Q: The target is a HicB-like antitoxin domain-containing protein from Synergistes jonesii: MNKKDMYAFPAVLTIDHEDNDAVLVSFPDLDNCFADGNDFADALEEAREALGNVLYWMEKDGQPIPEPSDIRTIEVHNDSIKTLVAVDMIEFRRAWDTRSVNRTVTLPAWLDEMAKKEQVNFSQALQQALKNKLGIDQSHTPQMV

The starting design is a 63-residue minibinder: SAYDFLALIDPDDLSDEEIRKVRRLIKIMLFQARNRGDEEAARFYEALLERWNEVVAEAEARQ

Co-folded model of the target and the binder:
Amino acid sequence: MNKKDMYAFPAVLTIDHEDNDAVLVSFPDLDNCFADGNDFADALEEAREALGNVLYWMEKDGQPIPEPSDIRTIEVHNDSIKTLVAVDMIEFRRAWDTRSVNRTVTLPAWLDEMAKKEQVNFSQALQQALKNKLGIDQSHTPQMV
Amino acid sequence: SAYDFLALIDPDDLSDEEIRKVRRLIKIMLFQARNRGDEEAARFYEALLERWNEVVAEAEARQ
């Protein structure tokens, strides 16, 4: 299935008066996509992040993304409102692809001793070395250790 | 359902804030079940919500 770059899905926002007017968010088309916030603005931002994350993983897993329902056909209860939540998947794919992950590495003892003595930033050094090895374009010259 | 694991969460492992977040999630699951007309799921989440209302009440009493 070809990827799309832009999505808009209807969301249902419900005010929880028993929890300090927290705003609970669900997506009728995506039963594993939900968010909450302390007010409407917070909840909408959390909803955008949740939607982007769910769509990103559906793309990675090869799961078909459903067609968004027509918001005009969605019925809501008292104290609920409906709105469209839009995401730019180009932004989300870029953000996810650049996030940091932890990785354990093993070094020869002499190299570990030298790096500690020179107070080398291991994470930065590793990232530069990998970018150089892989031929990824960079704006900096790697620091020698 | 995909969220049956909510019945397995032990509130003793959670902070007070996490306890309230789990209850919010249960409410969201209940609203979704009702909106799609899934009465079996709705009854499941209603029962779970009753449990978690007590959990939240106990957490608030400890303040």

How does it sit?

A: Every structure and outcome here is computed, with no binding measurements involved. The binder's second helix lies against the target's strands. Binder Leu25, Ile28 and Met29 gather around target Phe34, while binder Lys21, Arg24 and Lys27 form salt bridges with target aspartates.

Q: With that as parent, the first step is Ile28Tyr, replacing a residue touching target Leu24 and Phe34. What happens?

A: It is a poorer predicted binder, with no reliable pose. A rigid aromatic ring may fit this spot badly.

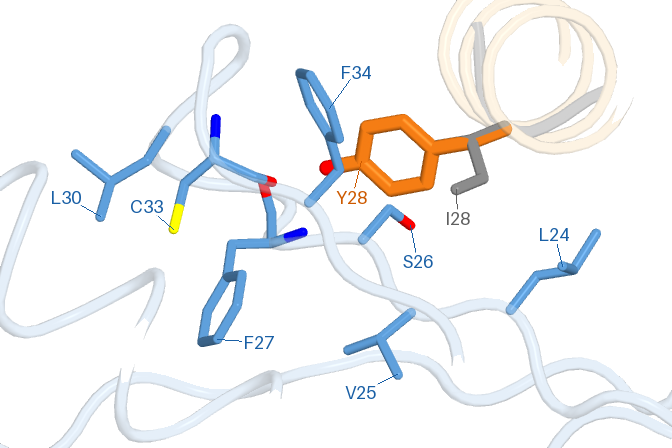
Ile28Tyr overlaid on the parent's pose, old side chain gray, new orange, with target residues including Leu24 and Phe34 blue. The close-ups each come from a single predicted structure, whose polar contacts are dashed; only those that persist from model to model count as bonds in the text.

Q: Binder Phe31 rests on target Thr14. What about Phe31Leu?

A: The prediction is about level, so the parent stays. Leucine touches target Thr14 and Leu24, suggesting the ring is dispensable.

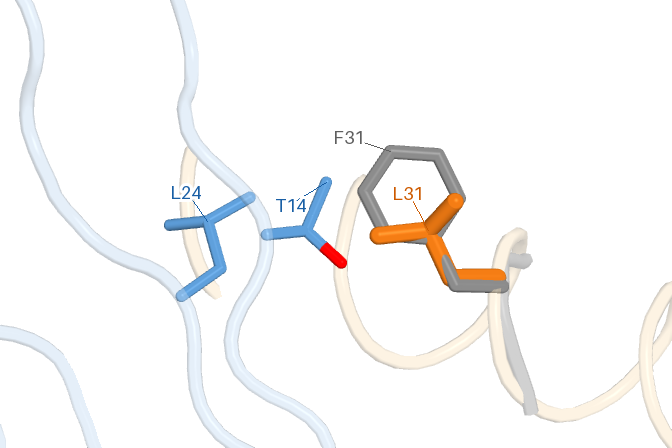
Phe31Leu beside target Thr14 and Leu24.

Q: Binder Arg24 pairs with target Asp19 and Asp36 and touches target Leu24. How does Arg24Leu fare?

A: Expected affinity hardly changes, and arginine stays. In a shifted pose, leucine meets target Phe34, Ala35 and Asp36, while binder Lys27 pairs with target Asp19, perhaps compensating for the lost bridges.

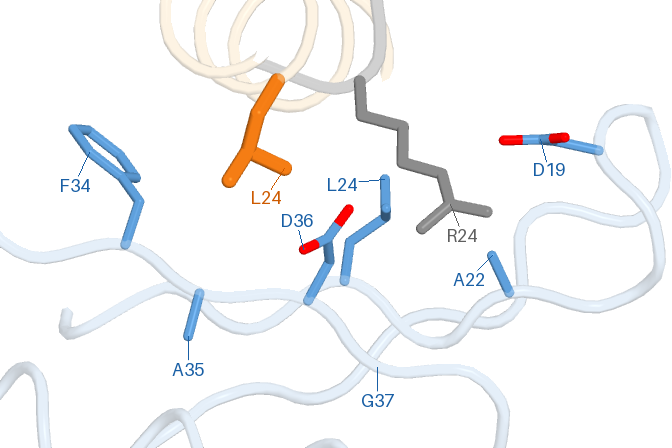
Arg24Leu near target Asp19, Phe34, Ala35 and Asp36.

Q: And Arg24Tyr/Met29Lys, replacing that arginine and a methionine touching target Phe34?

A: It comes out behind in the prediction, without a dependable pose. A charge beside the target's ring could be costly, but neither mutation can be blamed alone.

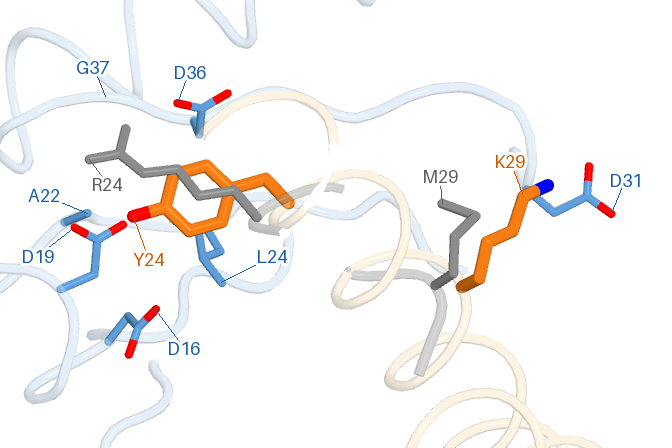
Arg24Tyr/Met29Lys overlaid on the parent's pose, near target Asp19, Asp31 and Asp36.

Q: Binder Leu25 also touches target Phe34. What does Leu25Val do?

A: Predicted binding is similar, leaving the parent unchanged. Valine still reaches the ring, so a smaller hydrophobic residue seems adequate.

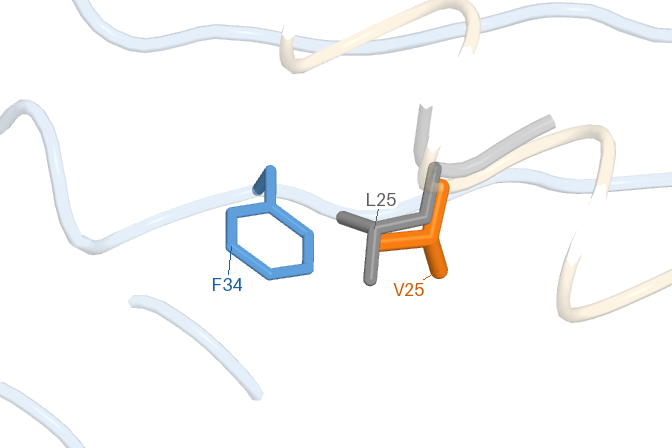
Leu25Val beside target Phe34.

Q: Binder Tyr3 touches target Asn32 and Phe34, and binder Phe31 touches target Thr14. What about Tyr3Gln/Phe31Asn?

A: The pair is predicted to be roughly neutral and is set aside. Glutamine makes no lasting contact, while asparagine still meets target Thr14. Neither original ring appears essential.

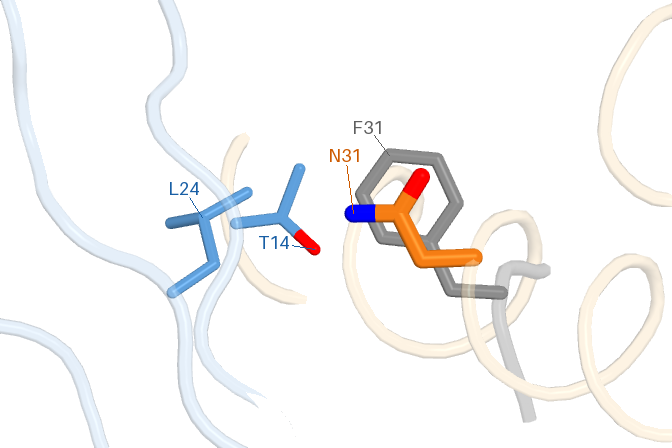
Phe31Asn beside target Thr14 and Leu24.

Q: Arg24Lys/Ile28Glu changes the bridging arginine and the isoleucine against target Leu24 and Phe34. What follows?

A: This step is predicted to weaken binding, and its placement is uncertain. Burying glutamate among hydrophobic residues is a plausible cause, though lysine may contribute.

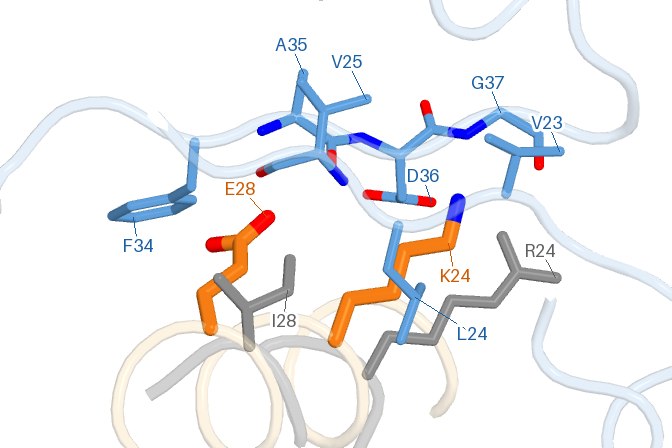
Arg24Lys/Ile28Glu overlaid on the parent's pose, near target Leu24, Phe34 and Asp36.

Q: What of Phe31Ile/Gln32His, where phenylalanine touches target Thr14 and glutamine touches target Ser26 and Asp31?

A: It is a better predicted binder and becomes the parent. The pose shifts, and isoleucine stays on target Thr14. Histidine contacts target Ser26, Pro28 and Phe34 and hydrogen-bonds to target Asp31, which also pairs with binder Arg36. A ring that both packs and hydrogen-bonds may suit this mixed surface, but the gain belongs to the pair.

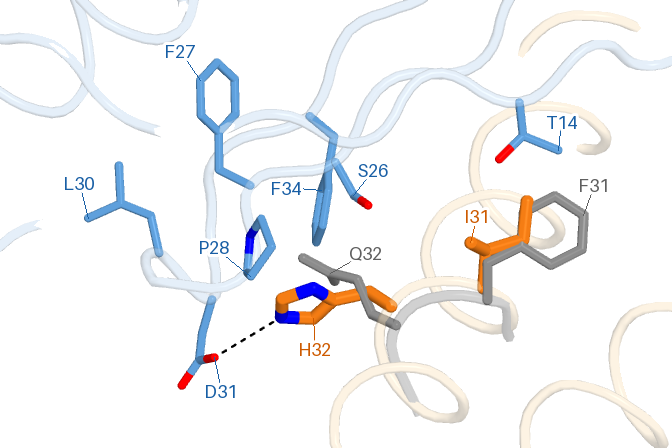
Phe31Ile/Gln32His among target Thr14, Ser26, Pro28, Asp31 and Phe34.

Q: Binder Lys27 now bridges to target Asp16 and Glu18 and lies against target Leu24. What about Lys27His?

A: It is expected to reduce affinity. Histidine keeps the packing and hydrogen-bonds to target Asp16, but the pose shifts and binder Arg23 takes over both bridges. The cost may lie in that rearrangement rather than simply the lost charge.

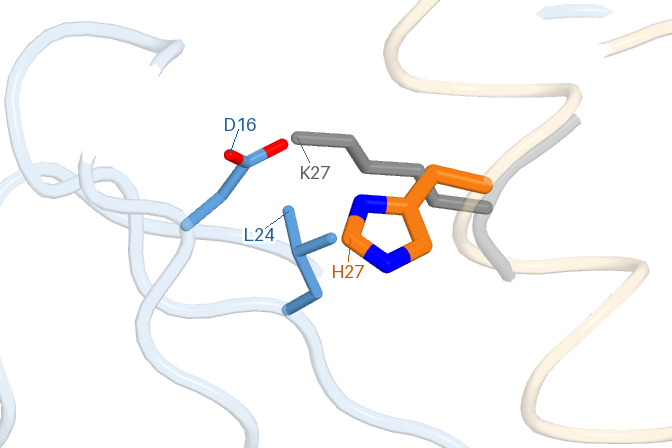
Lys27His near target Asp16 and Leu24, with the parent overlaid on the new pose.

Q: Binder Arg20 forms a salt bridge with target Asp19. How does Arg20Glu compare?

A: It is a poorer predicted binder, so arginine stays. The pose moves, and glutamate sits near that aspartate, probably repelling it.

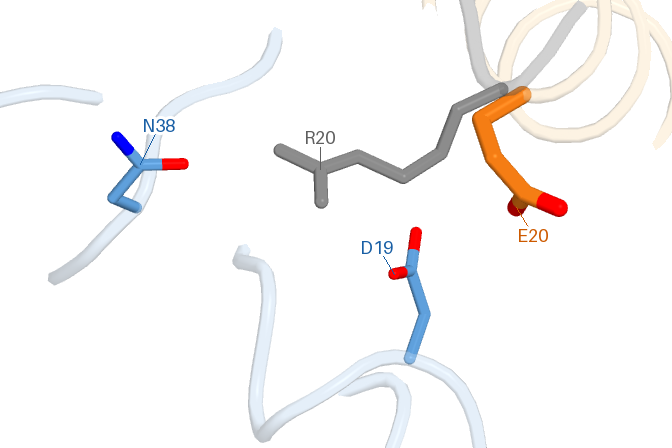
Arg20Glu near target Asp19 and Asn38.

Q: And Ile28Met, at the position touching target Leu24 and Phe34?

A: It comes out ahead in the prediction and is carried forward. Methionine keeps both contacts and adds target Ala35 and Asp36. Its flexible, nonpolar chain may follow the surface where tyrosine cannot.

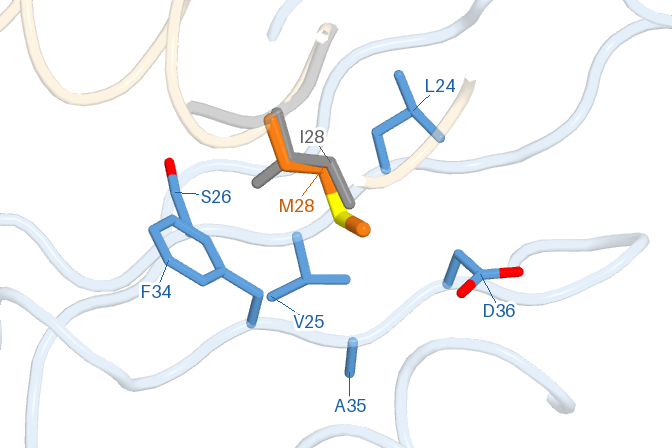
Ile28Met against target Leu24, Phe34, Ala35 and Asp36.

Q: Binder Asn35 only grazes target Val12 and Ser26. What does Asn35Thr bring?

A: It is predicted to strengthen binding and joins the parent. Threonine meets target Pro28, and binder His32 gains a hydrogen bond to the backbone of target Phe27. Threonine's methyl group plausibly suits the nonpolar proline ring.

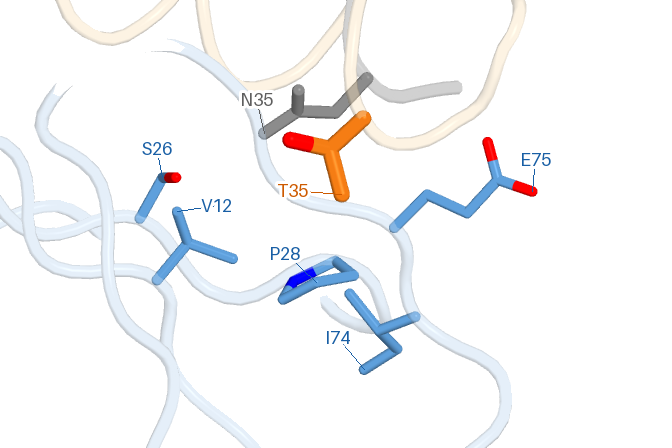
Asn35Thr near target Val12, Ser26 and Pro28.

Q: Lys21Asp/Met28Ile replaces a lysine paired with target Asp36 and the methionine spanning target Leu24, Phe34, Ala35 and Asp36. The result?

A: Predicted binding is about the same, and the parent stands. Aspartate has no steady partner, and isoleucine reaches only target Leu24 and Phe34. The contacts don't explain why these losses cost so little.

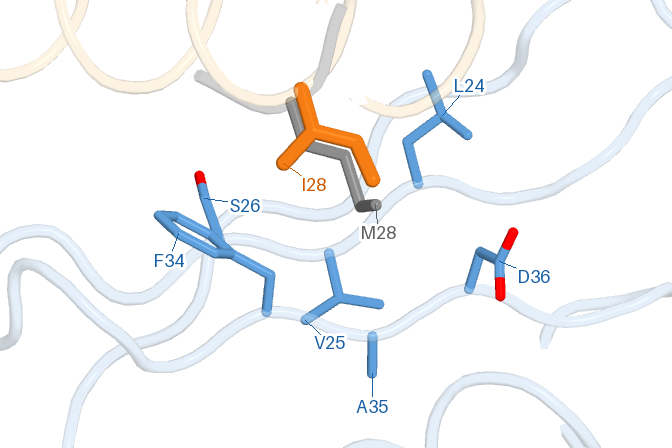
Met28Ile near target Leu24, Phe34, Ala35 and Asp36.

Q: The binder's own Asp16 has no regular target contact. What about Asp16Pro?

A: Expected affinity holds steady, and the mutation is not kept. Proline also stays off the target. Binder Lys21 loses its bridge to target Asp36, again suggesting that link is dispensable.

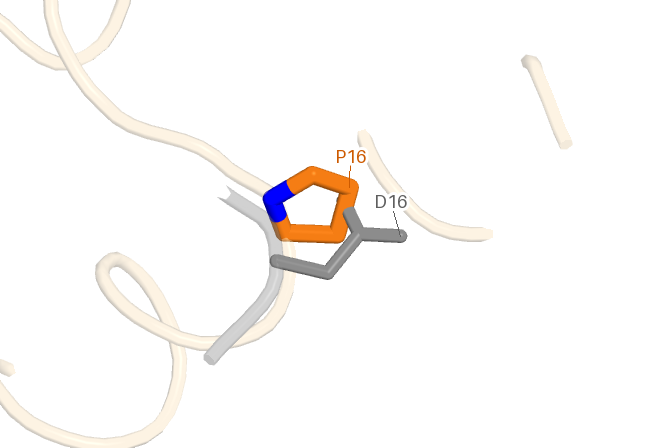
Asp16Pro on the binder, with no target residue close enough to draw.

Q: Leu25Phe/Met29Val changes two residues touching target Phe34. How does it fare?

A: It is expected to enhance affinity and becomes the parent. Both replacements touch that ring, as does binder Tyr3, which also hydrogen-bonds to the backbone of target Asp31. A larger residue paired with a smaller one may fit better, though their separate effects are unknown.

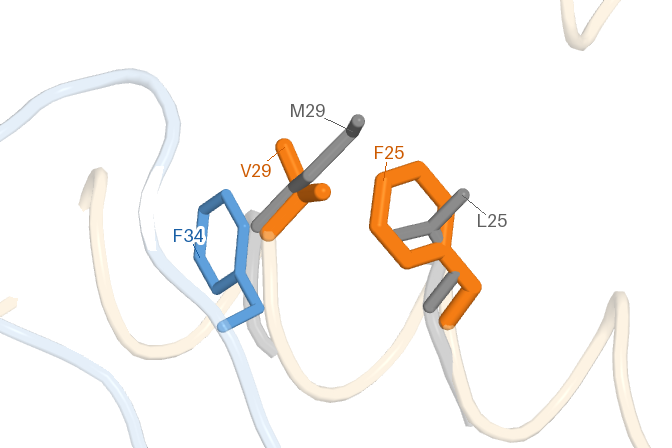
Leu25Phe/Met29Val around target Phe34.

Q: Binder Lys27 still bridges to target Asp16 and Glu18, while binder Arg36 hydrogen-bonds to target Pro28's backbone and pairs with target Asp31. What about Lys27His/Arg36Met?

A: The prediction is roughly even, so neither is adopted. Histidine hydrogen-bonds to target Asp16, binder Arg23 again takes over the lysine's bridges, and methionine rests on target Pro28. Either methionine or the changed parent could explain why histidine is tolerated now.

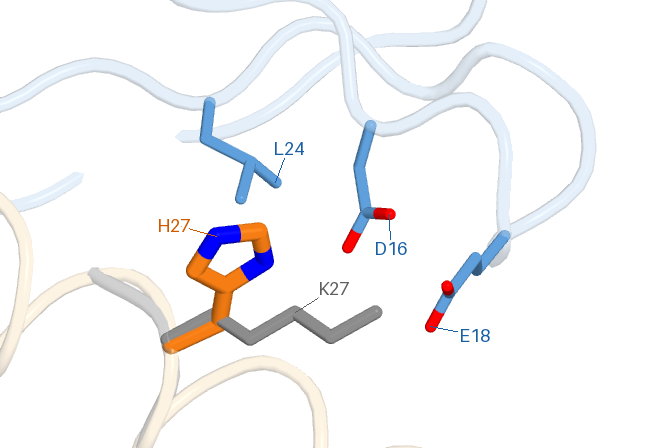
Lys27His beside target Asp16, Glu18 and Leu24.

Q: Asp4Glu/Leu49His alters the binder's first and third helices, at positions without steady target contacts. What happens?

A: It comes out ahead in the prediction and is kept. Neither new residue engages the target, and binder Lys27 loses its salt bridges, so the contacts leave this gain unexplained.

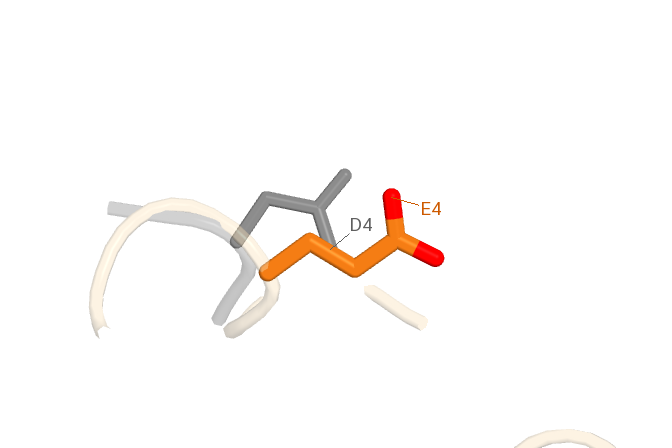
Asp4Glu on the binder, with no target residue within drawing range.

Q: Which design is best overall?

A: The one carrying Asp4Glu/Leu25Phe/Ile28Met/Met29Val/Phe31Ile/Gln32His/Asn35Thr/Leu49His, a far better predicted binder than the start, with a confidently modelled interface: SAYEFLALIDPDDLSDEEIRKVRRFIKMVLIHARTRGDEEAARFYEALHERWNEVVAEAEARQ

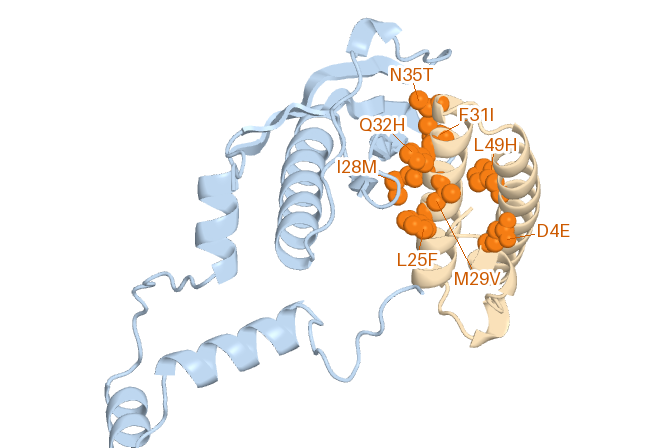
The final complex, target pale blue and binder pale orange, with side chains changed from the start as orange spheres.

Q: What does this target want from a binder?

A: The predictions favor a hydrophobic helix face over target Phe34 and Leu24, supplied by binder Phe25, Met28 and Val29. Beside it, they favor binder His32, which packs and hydrogen-bonds around target Phe27 to Asp31, and a small Thr35 against target Pro28. Binder position 31, over target Thr14, accepts varied side chains.

At the edges, binder Arg24 and Arg36 complement target aspartates, although several salt bridges appear replaceable. The predictions argue against tyrosine at binder position 28 and a negative charge at binder position 20. Less certainly, since the evidence comes from paired mutations, they also disfavor charges at binder positions 28 and 29.